Q: How does a binder cover a patch of leucine, isoleucine and valine while also satisfying the charged side chains around it? That is the problem at this site on thiamine-phosphate synthase from Methanosarcina mazei.

The target is: MEKKNCNPKETSSQKASDKNHLTLKNSLLKDIDFYLVTDSGLSKKGTLSDVKESVEAGCKIVQYREKCKSTGEMIDEAAEIKKICSGRAIFLINDRIDVALVVDADGVHIGQDDMPIETARKILGANKIIGLTVHNADEAIEAEKSGADYVGLGSIFDTFTKKDAGKGIGPASIREVRNAIKISVVAIGGINKENCRSVIENGADSLVAISAVVCSDDVKKETREFIDIIREIKGTGSSK

The starting 63-residue minibinder is: MRRDPGSPRDRRERQRRYDRILRKIERGFRGMSRRQRRRLIRAVRRRAPELDDETRRFFRNLF

Modelled complex:
Amino acid sequence: MEKKNCNPKETSSQKASDKNHLTLKNSLLKDIDFYLVTDSGLSKKGTLSDVKESVEAGCKIVQYREKCKSTGEMIDEAAEIKKICSGRAIFLINDRIDVALVVDADGVHIGQDDMPIETARKILGANKIIGLTVHNADEAIEAEKSGADYVGLGSIFDTFTKKDAGKGIGPASIREVRNAIKISVVAIGGINKENCRSVIENGADSLVAISAVVCSDDVKKETREFIDIIREIKGTGSSK
Amino acid sequence: MRRDPGSPRDRRERQRRYDRILRKIERGFRGMSRRQRRRLIRAVRRRAPELDDETRRFFRNLF
């Protein structure tokens, strides 16, 4: 088959490369259980200690979320957190794409009002992870179409940990989102050990429990317990 | 409400949001120490092949 054929190899090669990046990120983000989000205001032992203990317990993903420090202080702290995560956990920055650039984080997590996914992708490039907060299946579908690598779905249960605290959307929303999209679903909002089983049973790939972990005297133990619960529900046989 | 990402209005809105984010990056850069600035320069250089032309030009002009 030969016709001189306009060989669109460059176009085909670019499409294949883009699909390879998405497939690799999807595989990586489906193989996480507990997702640590830092909170310096709630932390009992301090942000660096929380990250170190959580990663030692087996946490595979950390989001640095800091609302009260200067840019310079955030950069210095994020650089230390990156060292802790290196080789062990995915490291993301909440919102502050400039901090993520400086420390060469693995990506960012953003909210609907922070910036469009297209803008974050344009600045970060194809290889970085971008997560987007969503509140329902329609938003999750749009996030996936716009190129998000995962969605953070919440708040699942009632909570006052974040400034957008309010009534939870319920764990059945997780099943709706799981059925509507293929990218990783991270559940967040009001999750603790008494309610987290329903989160995973409804199909979340991972969950966030901020105050239940960072307010504790023993972050390593709390993180390990969440991981053990999640792995038990997912089971070795259900993992394939 | 559905947006048409190709319309002139939507392209201007995306450009305004992009420009706002770049201004935040510029302000942050001016507040960085010399060491932090060197970290940003090095990080951007490692990823330059993955960036589009407009973003590469922004950083080239910033540095």

A: Every structure and outcome here is computed, with no binding measured. Substitutions are always in the binder, and target residues are identified as such.

Q: Do alanine 43 to methionine and aspartate 52 to tyrosine undermine the starting design?

A: Yes, severely, the prediction says. Ala43 in helix 2 only grazes target Leu101, Val102 and Asp104, while loop residue Asp52 forms a salt bridge with target Lys122. The variant has no reliable placement. Crowding or the lost charge could be responsible, and the starting design stays.

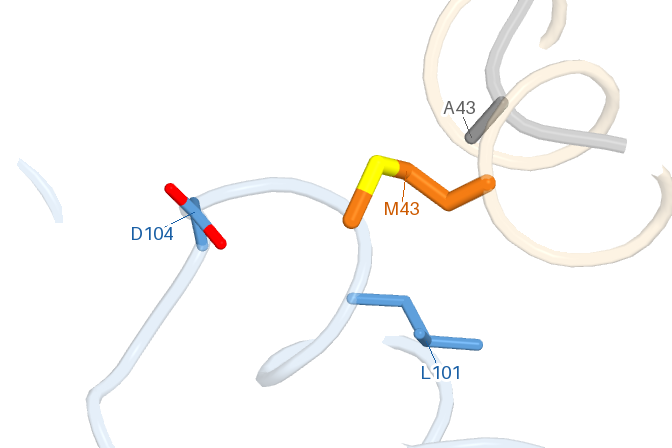
Alanine 43 to methionine near target Leu101 and Asp104, binders overlaid, with the old side chain gray, the new orange and target residues blue. Here and below, any dashes link polar atoms that lie close in one sampled model; a bond that most other predictions lack is treated as absent in the text.

Q: Do tyrosine 18 to arginine and threonine 55 to leucine weaken binding?

A: No, predicted binding is far stronger, and both carry forward. In helix 1, position 18 moves from target Lys122 and Ile123 to target Thr119, though its new charge lies near that lysine. In helix 3, Leu55 trades a hydrogen bond to the backbone of target Lys122 for packing against target Lys122 and Ile123. The whole binder shifts, so neither substitution can take the credit yet.

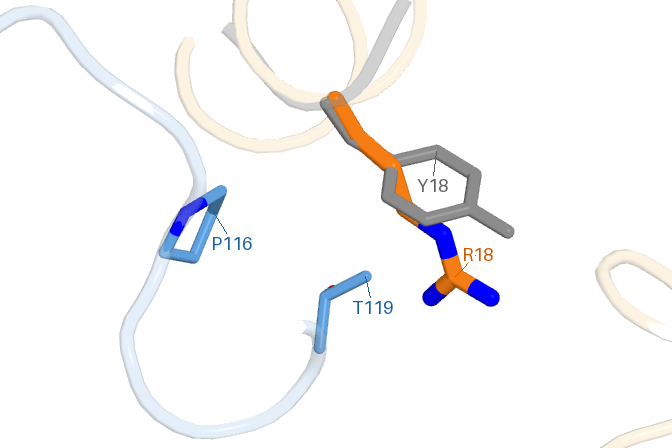
Tyrosine 18 to arginine near target Pro116 and Thr119, binders overlaid.

Q: Do alanine 43 to tryptophan and glutamate 50 to glutamine beat the best design so far?

A: No, the modelled binder is much poorer. Trp43 reaches beyond target Leu101 to target Ile123 and Leu124, but binder Ile25 loses target Asp98. Position 50 has no lasting contact either way. The large ring may disturb how the helices sit.

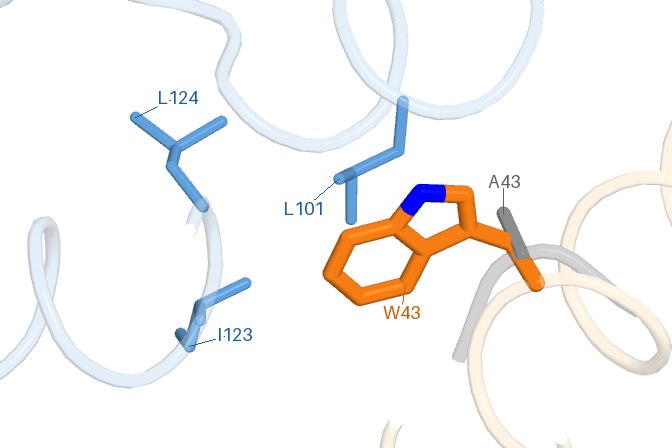
Alanine 43 to tryptophan near target Leu101, Ile123 and Leu124.

Q: Which way does binding move with arginine 2 to lysine and leucine 55 to glutamate?

A: Probably downward, as predicted. Position 2 makes no consistent contact before or after. Glu55 forms a salt bridge with target Lys122 but gives up leucine's packing, suggesting that a charge pair is a poor replacement for nonpolar contact here.

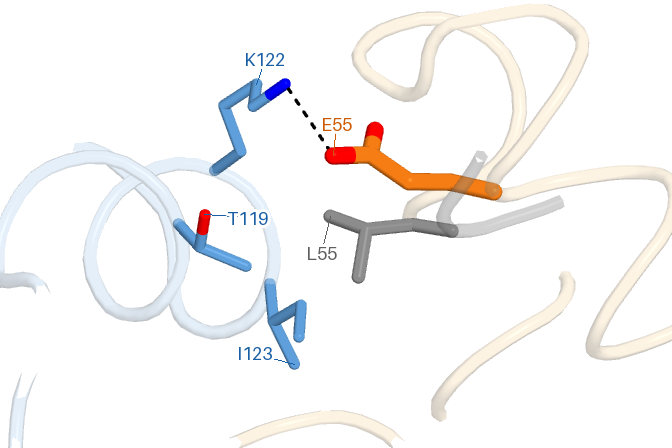
Leucine 55 to glutamate near target Thr119, Lys122 and Ile123.

Q: Is returning arginine 18 to tyrosine neutral?

A: Yes, about neutral in the prediction, so Arg18 stays. Both residues rest against target Thr119, and removing the positive charge near target Lys122 brings no net gain. That points to Leu55 as the source of the earlier improvement.

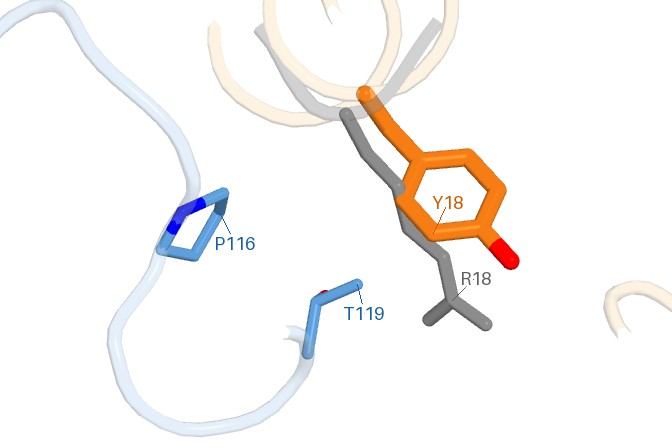
Arginine 18 to tyrosine near target Pro116 and Thr119.

Q: Is combining arginine 20 to tyrosine, valine 44 to phenylalanine and arginine 47 to tryptophan an improvement?

A: No, it is a large predicted setback. Beforehand, Arg20 skims target Asp113, Val44 skims target Leu101, and Arg47 lies against target Leu124. With the three aromatic rings, no dependable complex emerges, so contacts cannot identify the cause.

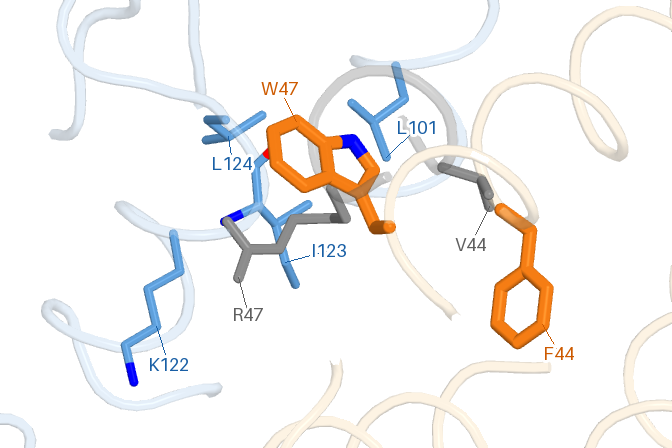
Arginine 47 to tryptophan and valine 44 to phenylalanine near target Leu101, Lys122, Ile123 and Leu124, binders overlaid.

Q: Does arginine 39 to leucine undermine the best design so far?

A: Yes, predicted binding falls sharply. Arg39 in helix 2 lies against target Val102, and with leucine the binder's placement becomes uncertain. Leucine might seem a natural partner for valine, but arginine's reach or polar tip apparently matters.

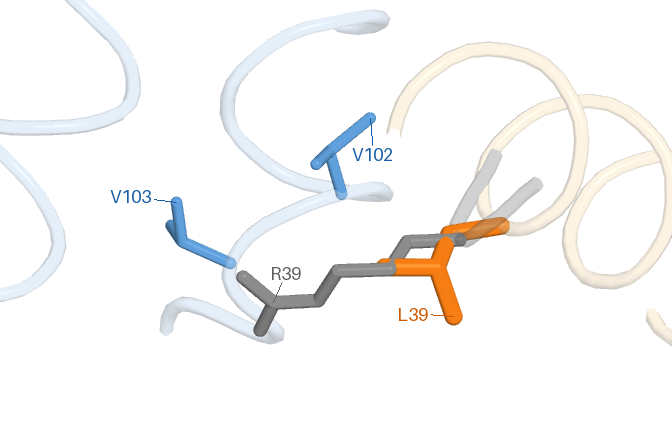
Arginine 39 to leucine near target Val102 and Val103.

Q: Is binding weaker with arginine 14 to leucine, glutamine 36 to tyrosine and arginine 39 to leucine together?

A: Yes, it is computed to be far weaker. Leu14 settles against target Pro116, which arginine only brushes. Tyr36 keeps glutamine's hydrogen bonds to target Gly72 and Asp76, and Leu39 still meets target Val102. These contacts don't explain the drop, though binder Met32 loses target Ile75 and Asp98, and Leu39 is harmful alone.

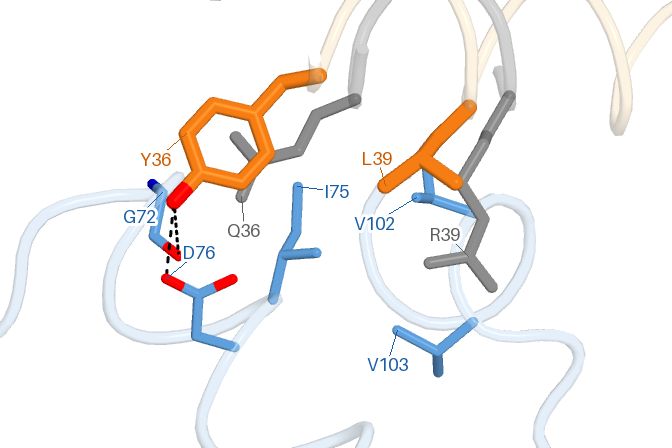
Glutamine 36 to tyrosine and arginine 39 to leucine near target Gly72, Ile75, Asp76, Val102 and Val103.

Q: Do glutamine 36 to threonine, alanine 43 to asparagine and arginine 46 to lysine make a better binder?

A: No, a much poorer one by prediction. The shorter Thr36 touches target Val102 but loses the hydrogen bonds to target Gly72 and Asp76, a plausible cost. Asn43 swaps packing against target Leu101 for a hydrogen bond to its backbone, and position 46 stays unengaged. This step cannot separate their effects.

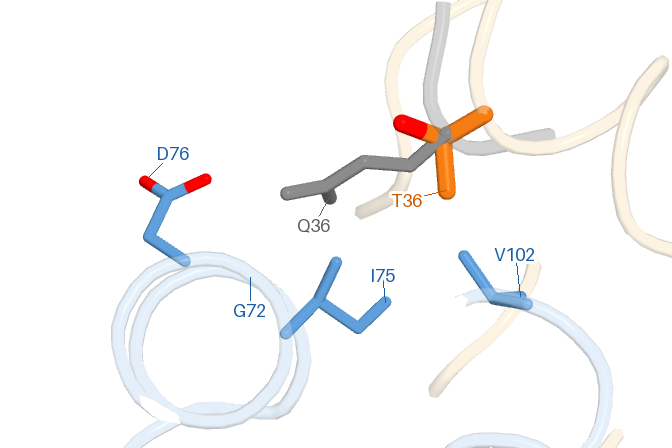
Glutamine 36 to threonine near target Gly72, Ile75, Asp76 and Val102.

Q: In which direction do arginine 2 to histidine, arginine 46 to threonine and leucine 55 to tryptophan take binding?

A: Steeply downward in the model. Positions 2 and 46 still lack stable contacts. Trp55 keeps target Ile123 but leaves target Lys122 for target Met115 and Thr119, while binder Ile25 and Met32 lose target Asp98. Its bulk may unsettle the wider interface, although it is not tested alone.

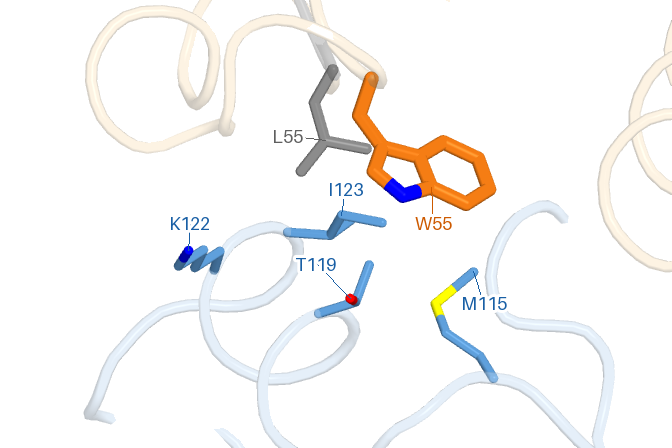
Leucine 55 to tryptophan near target Met115, Thr119, Lys122 and Ile123.

Q: Is a step with alanine 43 to leucine, arginine 46 to histidine and phenylalanine 59 to isoleucine neutral?

A: No, it is predicted to be very detrimental, leaving no trustworthy bound arrangement. Of the original three, only Ala43 has a steady partner, target Leu101. Enlarging it may cause crowding, while replacing Phe59 could affect the binder's own fold.

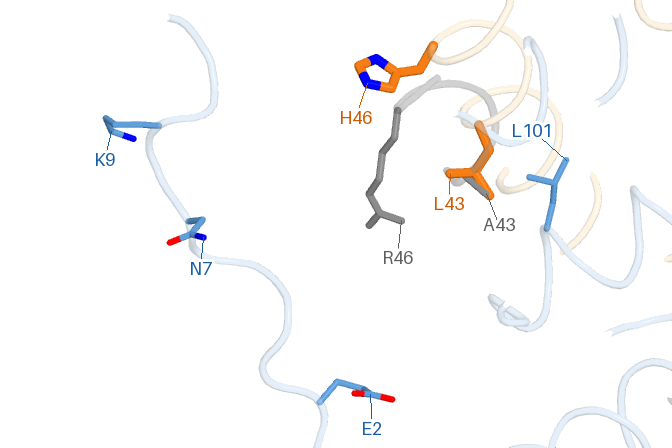
Alanine 43 to leucine and arginine 46 to histidine, with target Glu2, Asn7, Lys9 and Leu101.

Q: Does returning leucine 55 to threonine improve on the best design so far?

A: No, it loses ground in the prediction. The smaller, more polar threonine still touches target Ile123 but no longer target Lys122. This supports the inference that leucine helps by covering that lysine's hydrocarbon stem.

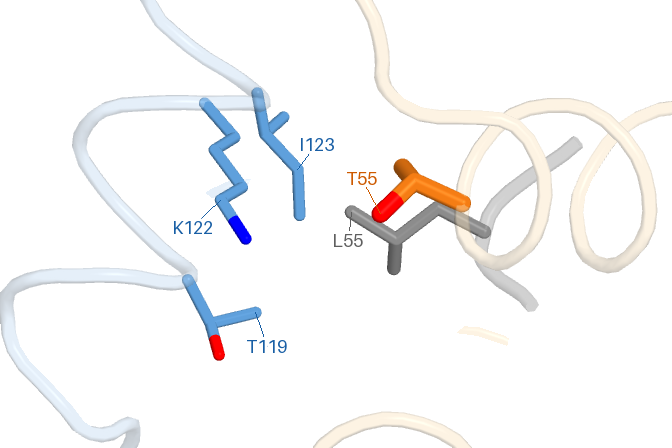
Leucine 55 to threonine near target Thr119, Lys122 and Ile123.

Q: Do arginine 14 to phenylalanine, arginine 18 to tyrosine and glycine 31 to glutamine undermine what already works?

A: No, they build on it: predicted binding improves, and all three carry forward. Phe14 turns a glancing contact with target Pro116 into packing, as suits an aromatic ring beside proline. Where glycine hardly reaches target Thr71, Gln31 hydrogen-bonds to its backbone and side chain. Tyr18 keeps target Thr119 and is neutral alone, so the gain likely involves one or both of the others.

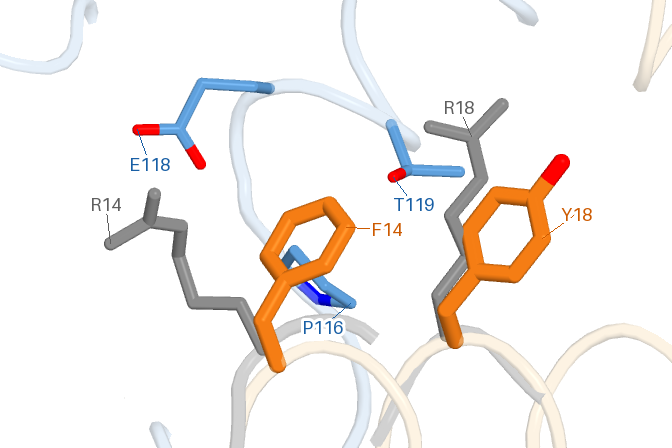
Arginine 18 to tyrosine and arginine 14 to phenylalanine near target Pro116, Glu118 and Thr119.

Q: Does arginine 20 to lysine weaken this new design?

A: No, predicted binding is slightly stronger, and lysine is kept. This helix 1 position retains its hydrogen bond to the backbone of target Asp113 and adds a salt bridge to the same residue. Both side chains are positive, so lysine presumably places its charge better.

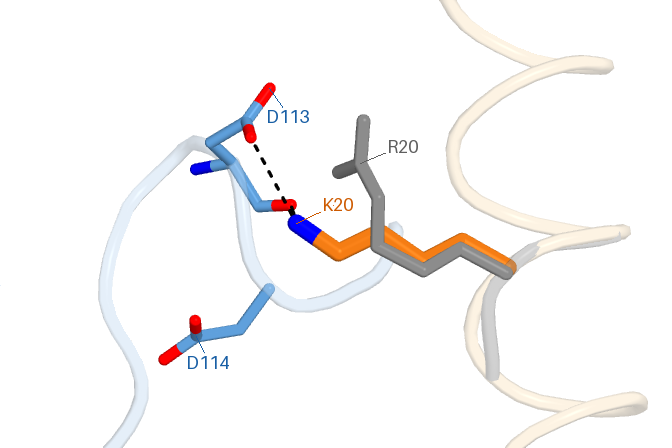
Arginine 20 to lysine near target Asp113 and Asp114.

Q: Is leucine 51 to valine better than the best design so far?

A: No, it is predicted to be far poorer. Either loop residue only brushes target Lys122 and Ile123, so local contacts don't explain it. Elsewhere, binder Phe14 leaves target Pro116 for target Glu118, hinting that valine's branching alters the loop and repositions the helices.

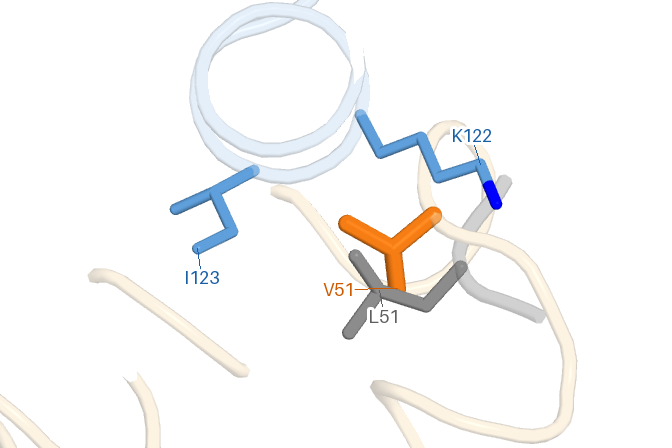
Leucine 51 to valine near target Lys122 and Ile123.

Q: Which design is best overall?

A: The one carrying Phe14, Lys20, Gln31 and Leu55, with Tyr18 restored. It is predicted to bind far better than the start, with a confidently modelled interface.

Its sequence is: MRRDPGSPRDRREFQRRYDKILRKIERGFRQMSRRQRRRLIRAVRRRAPELDDELRRFFRNLF

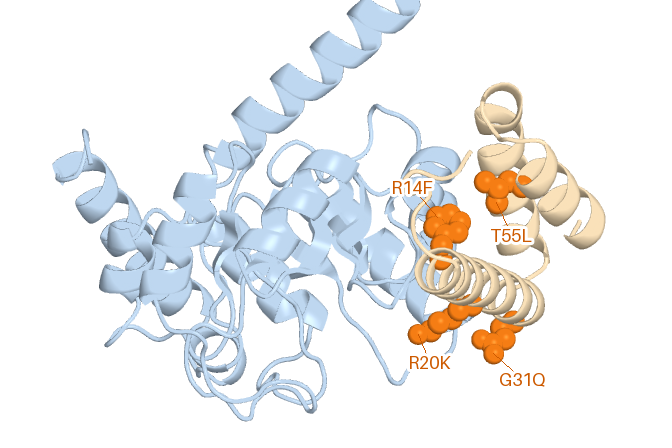
The final complex, with the target pale blue, the binder pale orange and side chains that differ from the start as orange spheres.

Q: What does this target want from a binder?

A: The predictions favor a nonpolar center, with binder Ile21, Ile25, Met32, Leu40 and a small Ala43 covering target Ile97, Leu101, Val102 and Met115. Around it, they favor leucine at 55 against target Lys122, lysine at 20 beside target Asp113, and arginine at 39 over target Val102. Less directly, they support an aromatic ring at 14 on target Pro116, and hydrogen-bonding glutamines at 31 and 36 for target Thr71, Gly72 and Asp76.

They disfavor leucine at 39, valine at 51 and threonine at 55, along with combinations that enlarge Ala43 or put tryptophan, and probably glutamate, at 55. Extra contact from a larger side chain is not enough to make a design better here.